User: The target is a nucleotidyltransferase domain-containing protein from Marispirochaeta.

Target sequence: MNAVLQYEEYIKQITDALQQIDPYKIILFGSAASGNLHEDSDIDIIVVLSNETIPQTYDEKMKLKLSVRRALREINKRVPIDTLTYTKKEYELILNNKNSFFREVDLTSRIIYEKAS

Starting minibinder sequence: MTKEEAKEELKKVISEARKLGKPNRGFSRYIYDVLKEYFGASDDEADFLIEMFREYLFVKGLSPEEIVEFILKFVEERQ

Predicted starting complex, target first:
């Protein structure tokens, strides 16, 4: 089985698993998005949750980020998954700041899920 | 390894990750293990701190020293 087909299966499983926590957008970046896949490549994703607030405490941030990590736990046993988790409001602020990391991600990334309006 | 040596190891690994310019599984796994073994982080705390390490380093552009100070303060406040 070539790595591209196996990683597309993982991406489908990730997208399905995250439905239970109300995602707004899921963005694949890094090796898996660019097609530079090896058997041990990480899957790098940004998970934007539909939440319209900005977490005010580290406990609130931790709760959001762990909801994503727990949803992916079984898949993560088979393939390394690195996540960056934001609320919808946080993501909007990040985009407005012209952040260089997110500009680079935008050039090479692939939206694997986007909630319909 | 002593706690002070582990603090210096965290600074070194985060500095190497900054020089590499991209996330790397080896750095993330090593930081995770150090946080649990030498700083008393729970599995959940270590998972959270690894994501914050990536965010602060690659998205926010904080220095390795600032990131280590955040990590240590976070762990200390929860003990």
């Amino acid at each position: 089985m070539n790595a591209v087909l196996q990683y597309e299966e993982y991406i489908k499983q990730i997208t399905d698993a995250l439905q239970q926590i109300d995602p707004y957008k899921i963005i694949l970046f890094g090796s898996a998005a660019s097609g530079n896949l090896h058997e041990d490549s990480d899957i790098d994703i940004i998970v934007v949750l539909s939440n319209e607030t900005i977490p005010q405490t580290y406990d609130e941030k931790m709760k959001l980020k762990l909801s994503v990590r727990r949803a992916l736990r079984e898949i993560n046993k088979r393939v390394p998954i690195d996540t960056l988790t934001y609320t919808k409001k946080e993501y909007e602020l990040i985009l407005n700041n012209k952040n260089s990391f997110f500009r680079e991600v935008d050039l090479t990334s692939r939206i694997i899920y986007e909630k319909a309006s | 390894m002593t706690k002070e040596e582990a603090k210096e190891e965290l600074k070194k690994v985060i500095s190497e990750a900054r020089k590499l310019g991209k996330p790397n599984r080896g750095f993330s796994r090593y930081i995770y293990d150090v946080l649990k073994e030498y700083f008393g982080a729970s599995d959940d705390e270590a998972d959270f701190l690894i994501e914050m390490f990536r965010e602060y380093l690659f998205v926010k552009g904080l220095s390795p020293e600032e990131i280590v100070e955040f990590i240590l303060k976070f762990v200390e406040e929860r003990q």

Model: All structures and outcomes discussed here are a model's predictions, plausible but unverified by experiment.

User: In the first round, what do the binder changes Asp47Leu, Phe48Asn, Val59Lys and Phe70Ala do?

Model: Together they are predicted to be very harmful, so the starting design stays as the reference, the best so far and the basis for the next round. In its third helix, Asp47 grazes target Leu66, Phe48 rests against target Tyr58, Lys61, Met62 and Lys65, and Val59 meets target Phe101 and Phe102. Phe70, in the fourth helix, also contacts Tyr58. The variant cannot be placed reliably on the target. Lost hydrophobic packing is a likely cause, though no single change can be blamed.

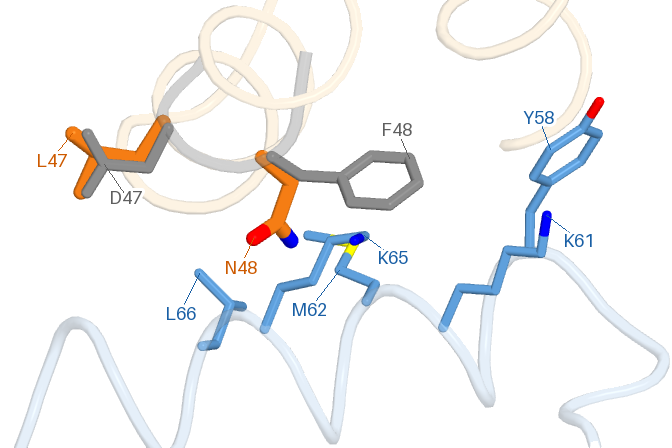
Phe48Asn and Asp47Leu are overlaid on the reference pose near target Tyr58, Met62, Lys65 and Leu66, with old side chains gray, new ones orange and target residues blue. Throughout, dashed lines are the polar contacts of just the one model drawn; a bond that most other predictions lack is treated as absent in the text.

User: What about Asp47Glu?

Model: This change is predicted to be helpful, and it gives the new reference. Where the aspartate only brushes target Leu66, the glutamate lies against target Arg69 and forms a salt bridge with it. The extra methylene group probably carries the same negative charge far enough from the helix to reach the arginine.

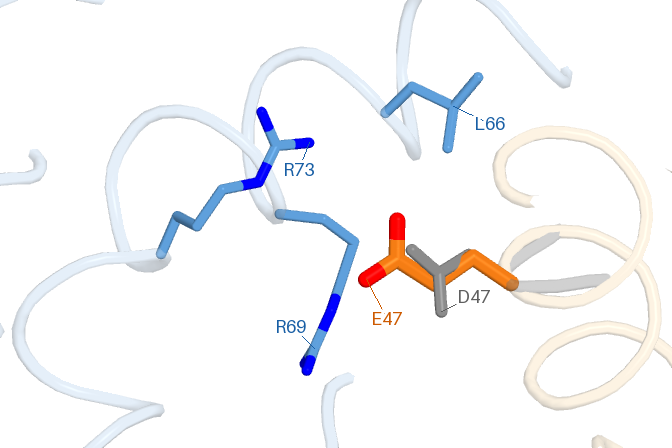
Asp47Glu is shown with target Leu66, Arg69 and Arg73.

User: How do Pro23Gly and Glu55Gln fare together?

Model: The pair is predicted to be severely harmful and is dropped. Binder Pro23, in a loop, has only a glancing contact with target Asp44, while Glu55, in the third helix, forms a salt bridge with target Lys65 and leans on target Tyr86. The variant has no dependable binding pose. Glycine may loosen the loop, and glutamine removes the charge that pairs with the lysine, but this round cannot separate those effects.

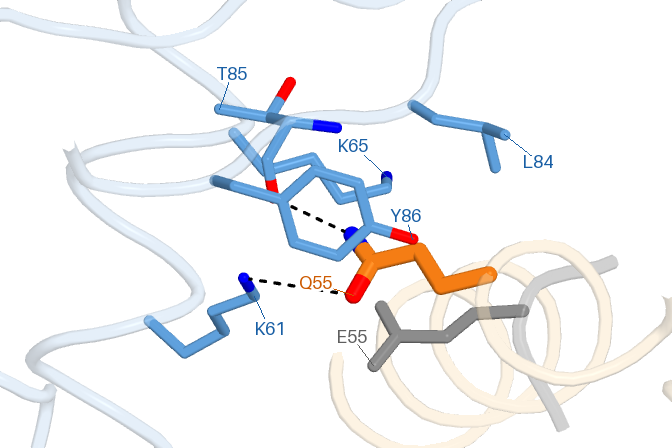
Glu55Gln appears beside target Lys61, Lys65 and Tyr86.

User: What happens with Glu45Lys and Val59Pro?

Model: They are predicted to be very harmful, and the reference stands. Binder Glu45, in the third helix, scarcely reaches target Met62. Val59 contacts target Phe101 and Phe102, and its backbone hydrogen-bonds to target Asn99. Proline could distort that backbone, and the lysine reverses a charge on a helix facing several basic residues. Either might explain why no convincing complex emerges.

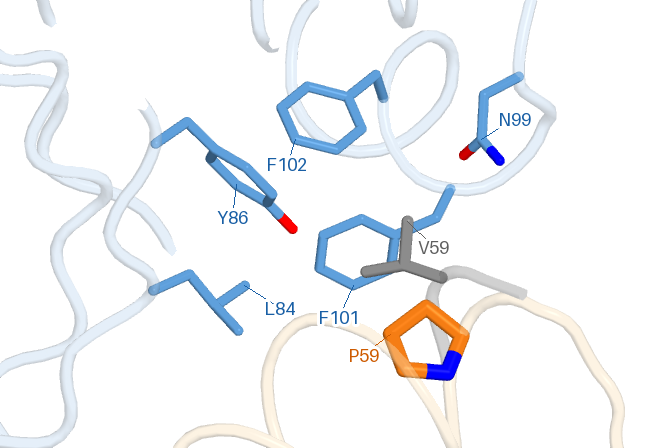
Val59Pro is laid onto the reference pose near target Asn99, Phe101 and Phe102.

User: And Pro23Arg with Arg25His?

Model: These are predicted to be harmless but bring no clear gain, so neither is kept. Binder Arg25, in the second helix, hydrogen-bonds to the backbone of target Asp40, bonds through its own backbone to target Asp42, and lies against Asp42 and Pro80. His25 retains only the packing with Asp42. Arg23 finds no lasting partner, while binder Lys22 gains a contact with target Phe29. This part of the interface seems to tolerate rearrangement.

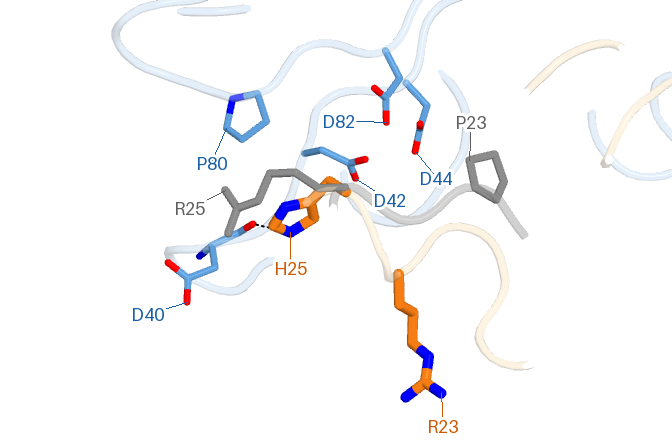
Arg25His and Pro23Arg are shown among target Asp40, Asp42, Asp44 and Pro80.

User: What do Asp44Val and Glu51Asn do?

Model: The combination is predicted to be highly harmful and is discarded. Both sit in the third helix, where the binder's own Asp44 touches target Leu66. Glu51 fits against target Lys65, Thr83 and Leu84, with a salt bridge to Lys65 and hydrogen bonds to Thr83 and the backbone of Thr85. The variant's placement is uncertain. A shorter, neutral asparagine probably cannot sustain that network, although the valine may contribute too.

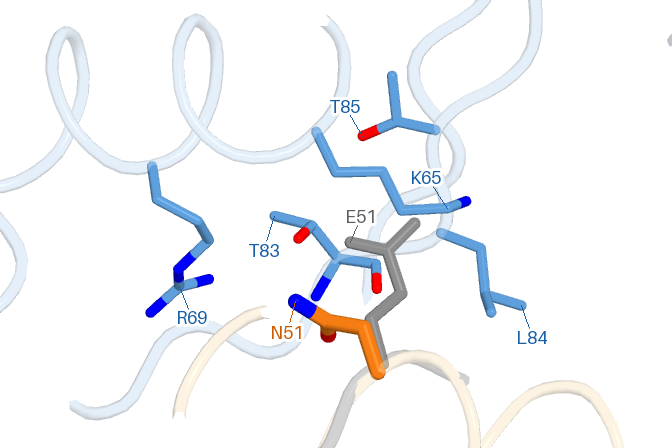
Glu51Asn is superimposed on the reference pose beside target Lys65, Thr83, Leu84 and Thr85.

User: How about Glu47Ala, Phe48Leu, Glu51Thr and Arg54Glu?

Model: This set is predicted to be very harmful, leaving the reference in place. It removes the third-helix glutamates that pair with target Arg69 and Lys65, along with the ring beside target Met62. Binder Arg54, on the same helix, forms a salt bridge with target Asp82, which a glutamate would probably repel. With no reliable complex to inspect, the share of each change is unknown.

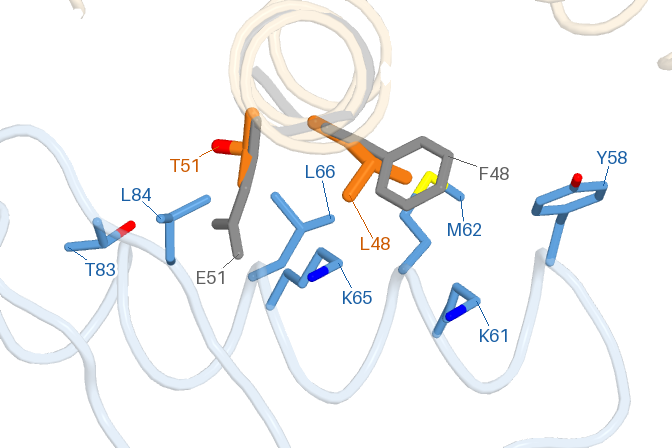
Phe48Leu and Glu51Thr are overlaid on the reference pose near target Tyr58, Met62, Lys65 and Thr83.

User: What does Asp44Met do alone?

Model: It is predicted to be severely harmful and is not adopted. Binder Asp44 rests against target Leu66, and with methionine the binder has no well-defined position on the target. The contacts do not explain this, since a hydrophobic side chain might be expected to suit a neighboring leucine. The aspartate may matter for its charge or for the binder's local structure.

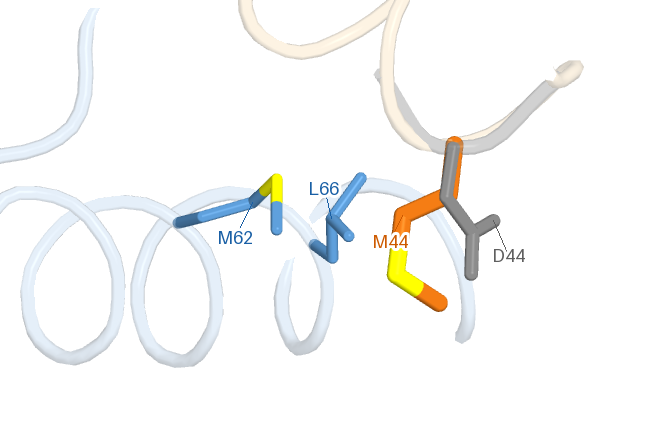
Asp44Met is laid onto the reference pose next to target Met62 and Leu66.

User: And Glu51Arg alone?

Model: That change is predicted to be very harmful, so Glu51 stays. The glutamate ties the binder to target Lys65, Thr83 and Thr85, whereas the arginine variant cannot be positioned with confidence. A bulkier, positive side chain would probably repel the lysine and fit those hydrogen bonds poorly. This round shows that the position is sensitive in its own right.

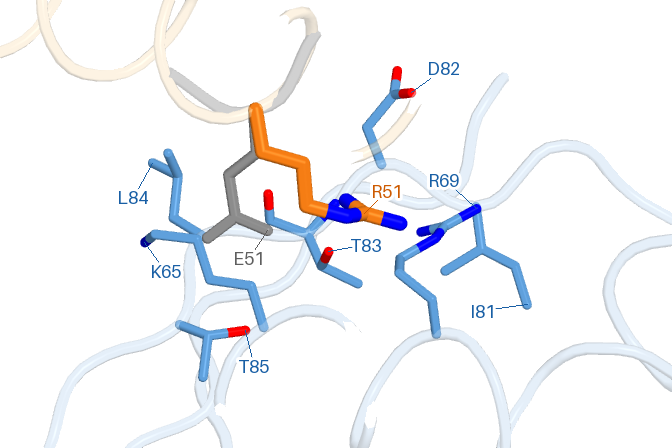
Glu51Arg is superimposed on the reference pose among target Lys65, Arg69, Thr83 and Thr85.

User: What comes of Arg25Lys, Phe48Glu, Glu51Pro and Phe70Met?

Model: Collectively they are predicted to be highly harmful, and none carries forward. Binder Phe48 and Phe70 give up the rings that meet target Tyr58, and Arg25 is replaced near target Asp40 and Asp42. Proline removes the Glu51 carboxylate and may also bend the third helix. Several of these could account for the absence of a credible pose.

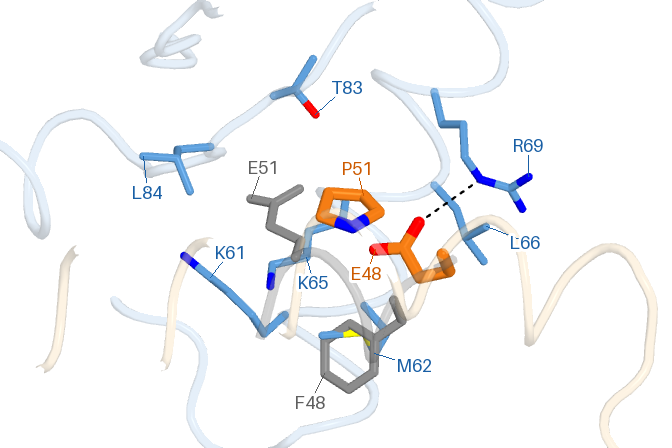
Phe48Glu and Glu51Pro appear with target Met62, Lys65, Thr83 and Leu84.

User: What is the effect of Glu55Tyr?

Model: The effect is predicted to be very harmful, and the reference is unchanged. Binder Glu55 pairs with target Lys65 while lying against target Tyr86. A tyrosine could in principle stack with that ring, but no dependable complex results. The lost charge, perhaps with the added bulk, is the likely reason.

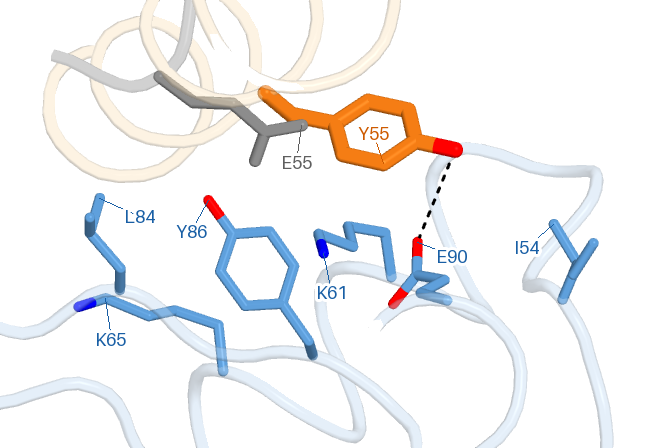
Glu55Tyr is shown near target Lys65, Tyr86 and Glu90.

User: How do Arg25Val, Glu51Gly, Arg54Pro and Glu55Ala fare?

Model: They are predicted to be severely harmful and are set aside. The binder loses the side chains that pair with target Lys65 and Asp82, as well as the arginine that reaches the backbone of target Asp40. Glycine and proline also tend to destabilize helices, so the uncertain placement may reflect both missing contacts and a weakened third helix.

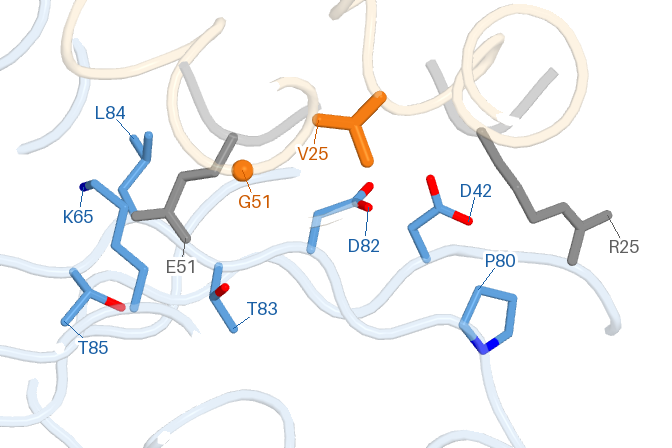
Glu51Gly and Arg25Val are overlaid on the reference pose near target Asp42, Lys65, Pro80 and Thr83.

User: What about Pro23Ser and Ile71Leu?

Model: This pair is predicted to be helpful, and both join Glu47 in the reference. In the binder's loop, Pro23 skims target Asp44, whereas Ser23 lightly touches target Asp42 and Asp82. Position 71, in the fourth helix, has no persistent target contact with either side chain. Such faint contacts do not explain the gain, and neither change can be credited alone.

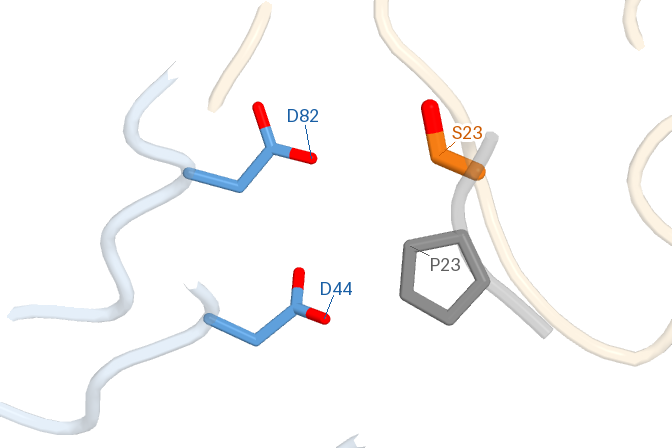
Pro23Ser appears beside target Asp44 and Asp82.

User: What happens with Arg54Ser and Glu55His?

Model: Together they are predicted to be very harmful, so both are dropped. Although binder Arg54 sits near the like charge of target Arg69, it forms a salt bridge with target Asp82 and hydrogen-bonds to the backbone of target Thr83. Serine is probably too short to do so, and a mostly neutral histidine is a poor substitute for Glu55 opposite target Lys65. The model finds no trustworthy arrangement for the variant.

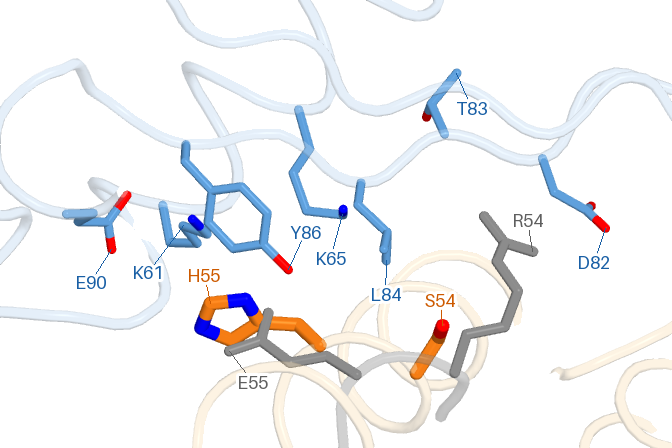
Glu55His and Arg54Ser are shown with target Lys65, Asp82, Thr83 and Tyr86.

User: And Ser23Asn with Arg25Tyr?

Model: These changes are predicted to be harmless, about level with the reference, which is retained. Binder Asn23 keeps the light contacts with target Asp42 and Asp82 and also grazes target Asp44. In the current reference, Arg25 forms a salt bridge with target Asp40. Tyr25 loses it but stays against target Pro80 and gains a backbone hydrogen bond to Asp42, which may compensate.

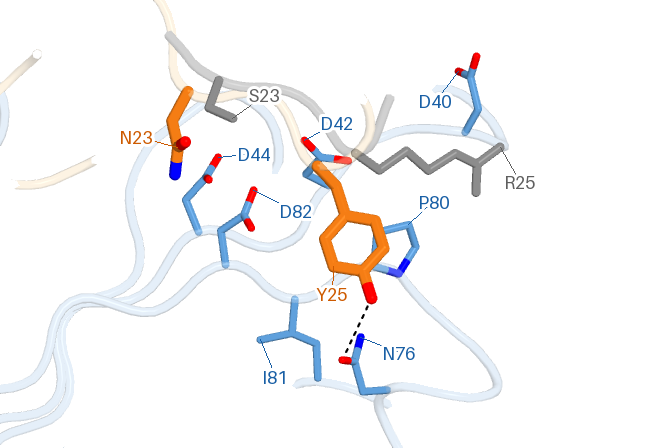
Arg25Tyr and Ser23Asn appear among target Asp40, Asp42, Asp44, Pro80 and Asp82.

User: What does Glu55Gln do by itself?

Model: Even alone, it is predicted to be highly harmful, and Glu55 stays. Glutamine is nearly the same size as glutamate but cannot form the salt bridge with target Lys65, and the variant has no settled pose. Taken with the tyrosine result, this suggests that negative charge is what matters here. This change could also suffice to explain the earlier outcome with Pro23Gly.

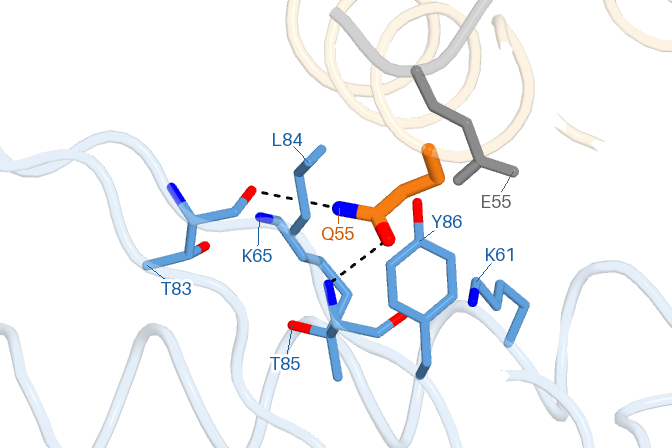
Glu55Gln is shown with target Lys65, Leu84 and Tyr86.

User: How about Glu47Ala, Glu55Gln, Phe70Gln and Arg78Ala?

Model: The set is predicted to be very harmful and is not kept. In the reference, binder Glu47 pairs with target Arg69 and Arg73, Phe70 meets target Tyr58, and Arg78, in the fourth helix, pairs with target Asp59. The variant cannot be reliably placed. Since Glu55Gln is so damaging alone, this round says little about the other positions.

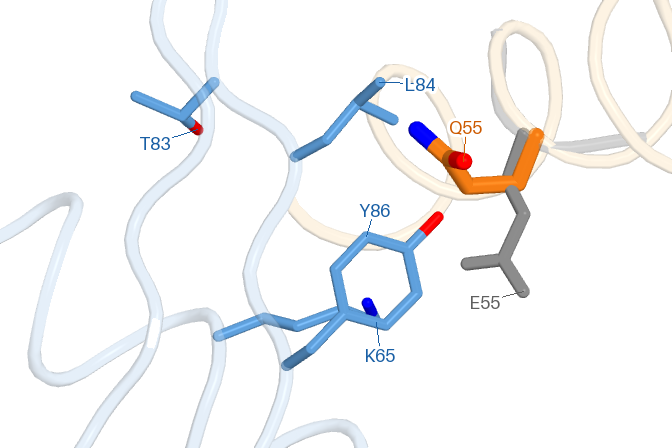
Glu55Gln is laid onto the reference pose near target Lys65, Thr83, Leu84 and Tyr86.

User: What do Lys11Leu, Arg25His, Ser28Asn and Leu62Lys do?

Model: As a group they are predicted to be helpful, and all enter the reference. In the second helix, Ser28 has no regular target partner, whereas Asn28 hydrogen-bonds to target Asp82. His25 gives up the salt bridge with target Asp40, stays against target Pro80 and bonds through its backbone to target Asp42. Binder positions 11, in the first helix, and 62, in a loop, make no sustained target contact before or after. Meanwhile, binder Arg54 loses its salt bridge with Asp82. The new hydrogen bonds may contribute, but no change is isolated.

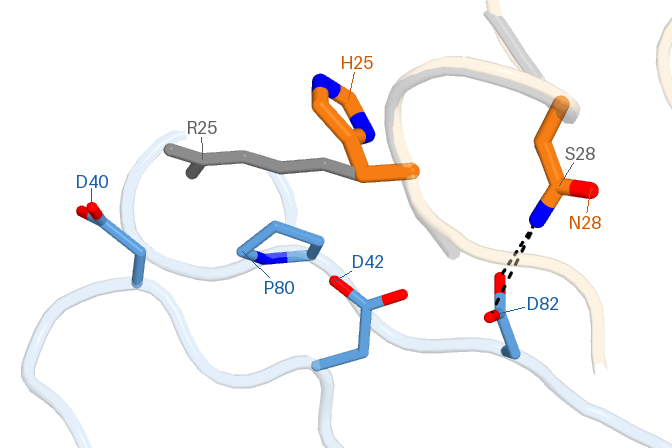
Arg25His and Ser28Asn are shown with target Asp40, Asp42, Pro80 and Asp82.

User: Which design is best overall?

Model: The latest reference is predicted to be far better than the start, with a confidently modelled interface. It carries Lys11Leu, Pro23Ser, Arg25His, Ser28Asn, Asp47Glu, Leu62Lys and Ile71Leu.

Final sequence: MTKEEAKEELLKVISEARKLGKSNHGFNRYIYDVLKEYFGASDDEAEFLIEMFREYLFVKGKSPEEIVEFLLKFVEERQ

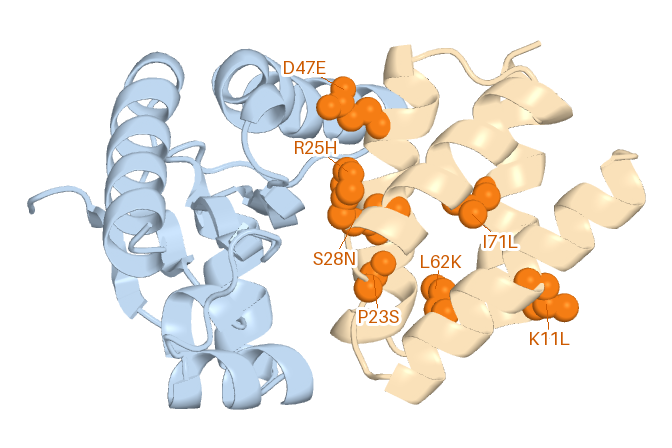
The whole final complex has the target in pale blue and the binder in pale orange, with side chains that differ from the start as orange spheres.

User: What does this target want from a binder?

Model: The predictions favor an acidic third helix facing the target's basic residues. Binder Glu51 and Glu55 pair with target Lys65, and Glu51 also hydrogen-bonds to the target strand at Thr83 and Thr85. At binder position 47, glutamate is favored over aspartate, probably for its reach toward target Arg69 and Arg73.

Hydrophobic contacts flank these charges, although none is tested alone. Binder Phe48 lies by target Met62, binder Phe70 and Phe74 by target Tyr58, and binder Phe58 and Val59 by target Phe101. Binder Asn28 and Arg54 meet target Asp82, while binder positions 23 and 25 accept varied side chains.

The predictions argue most directly against removing the negative charge at binder position 55, reversing it at 51, or replacing binder Asp44 with methionine. Less directly, they discourage stripping away the hydrophobic contacts or putting proline or glycine into the third helix.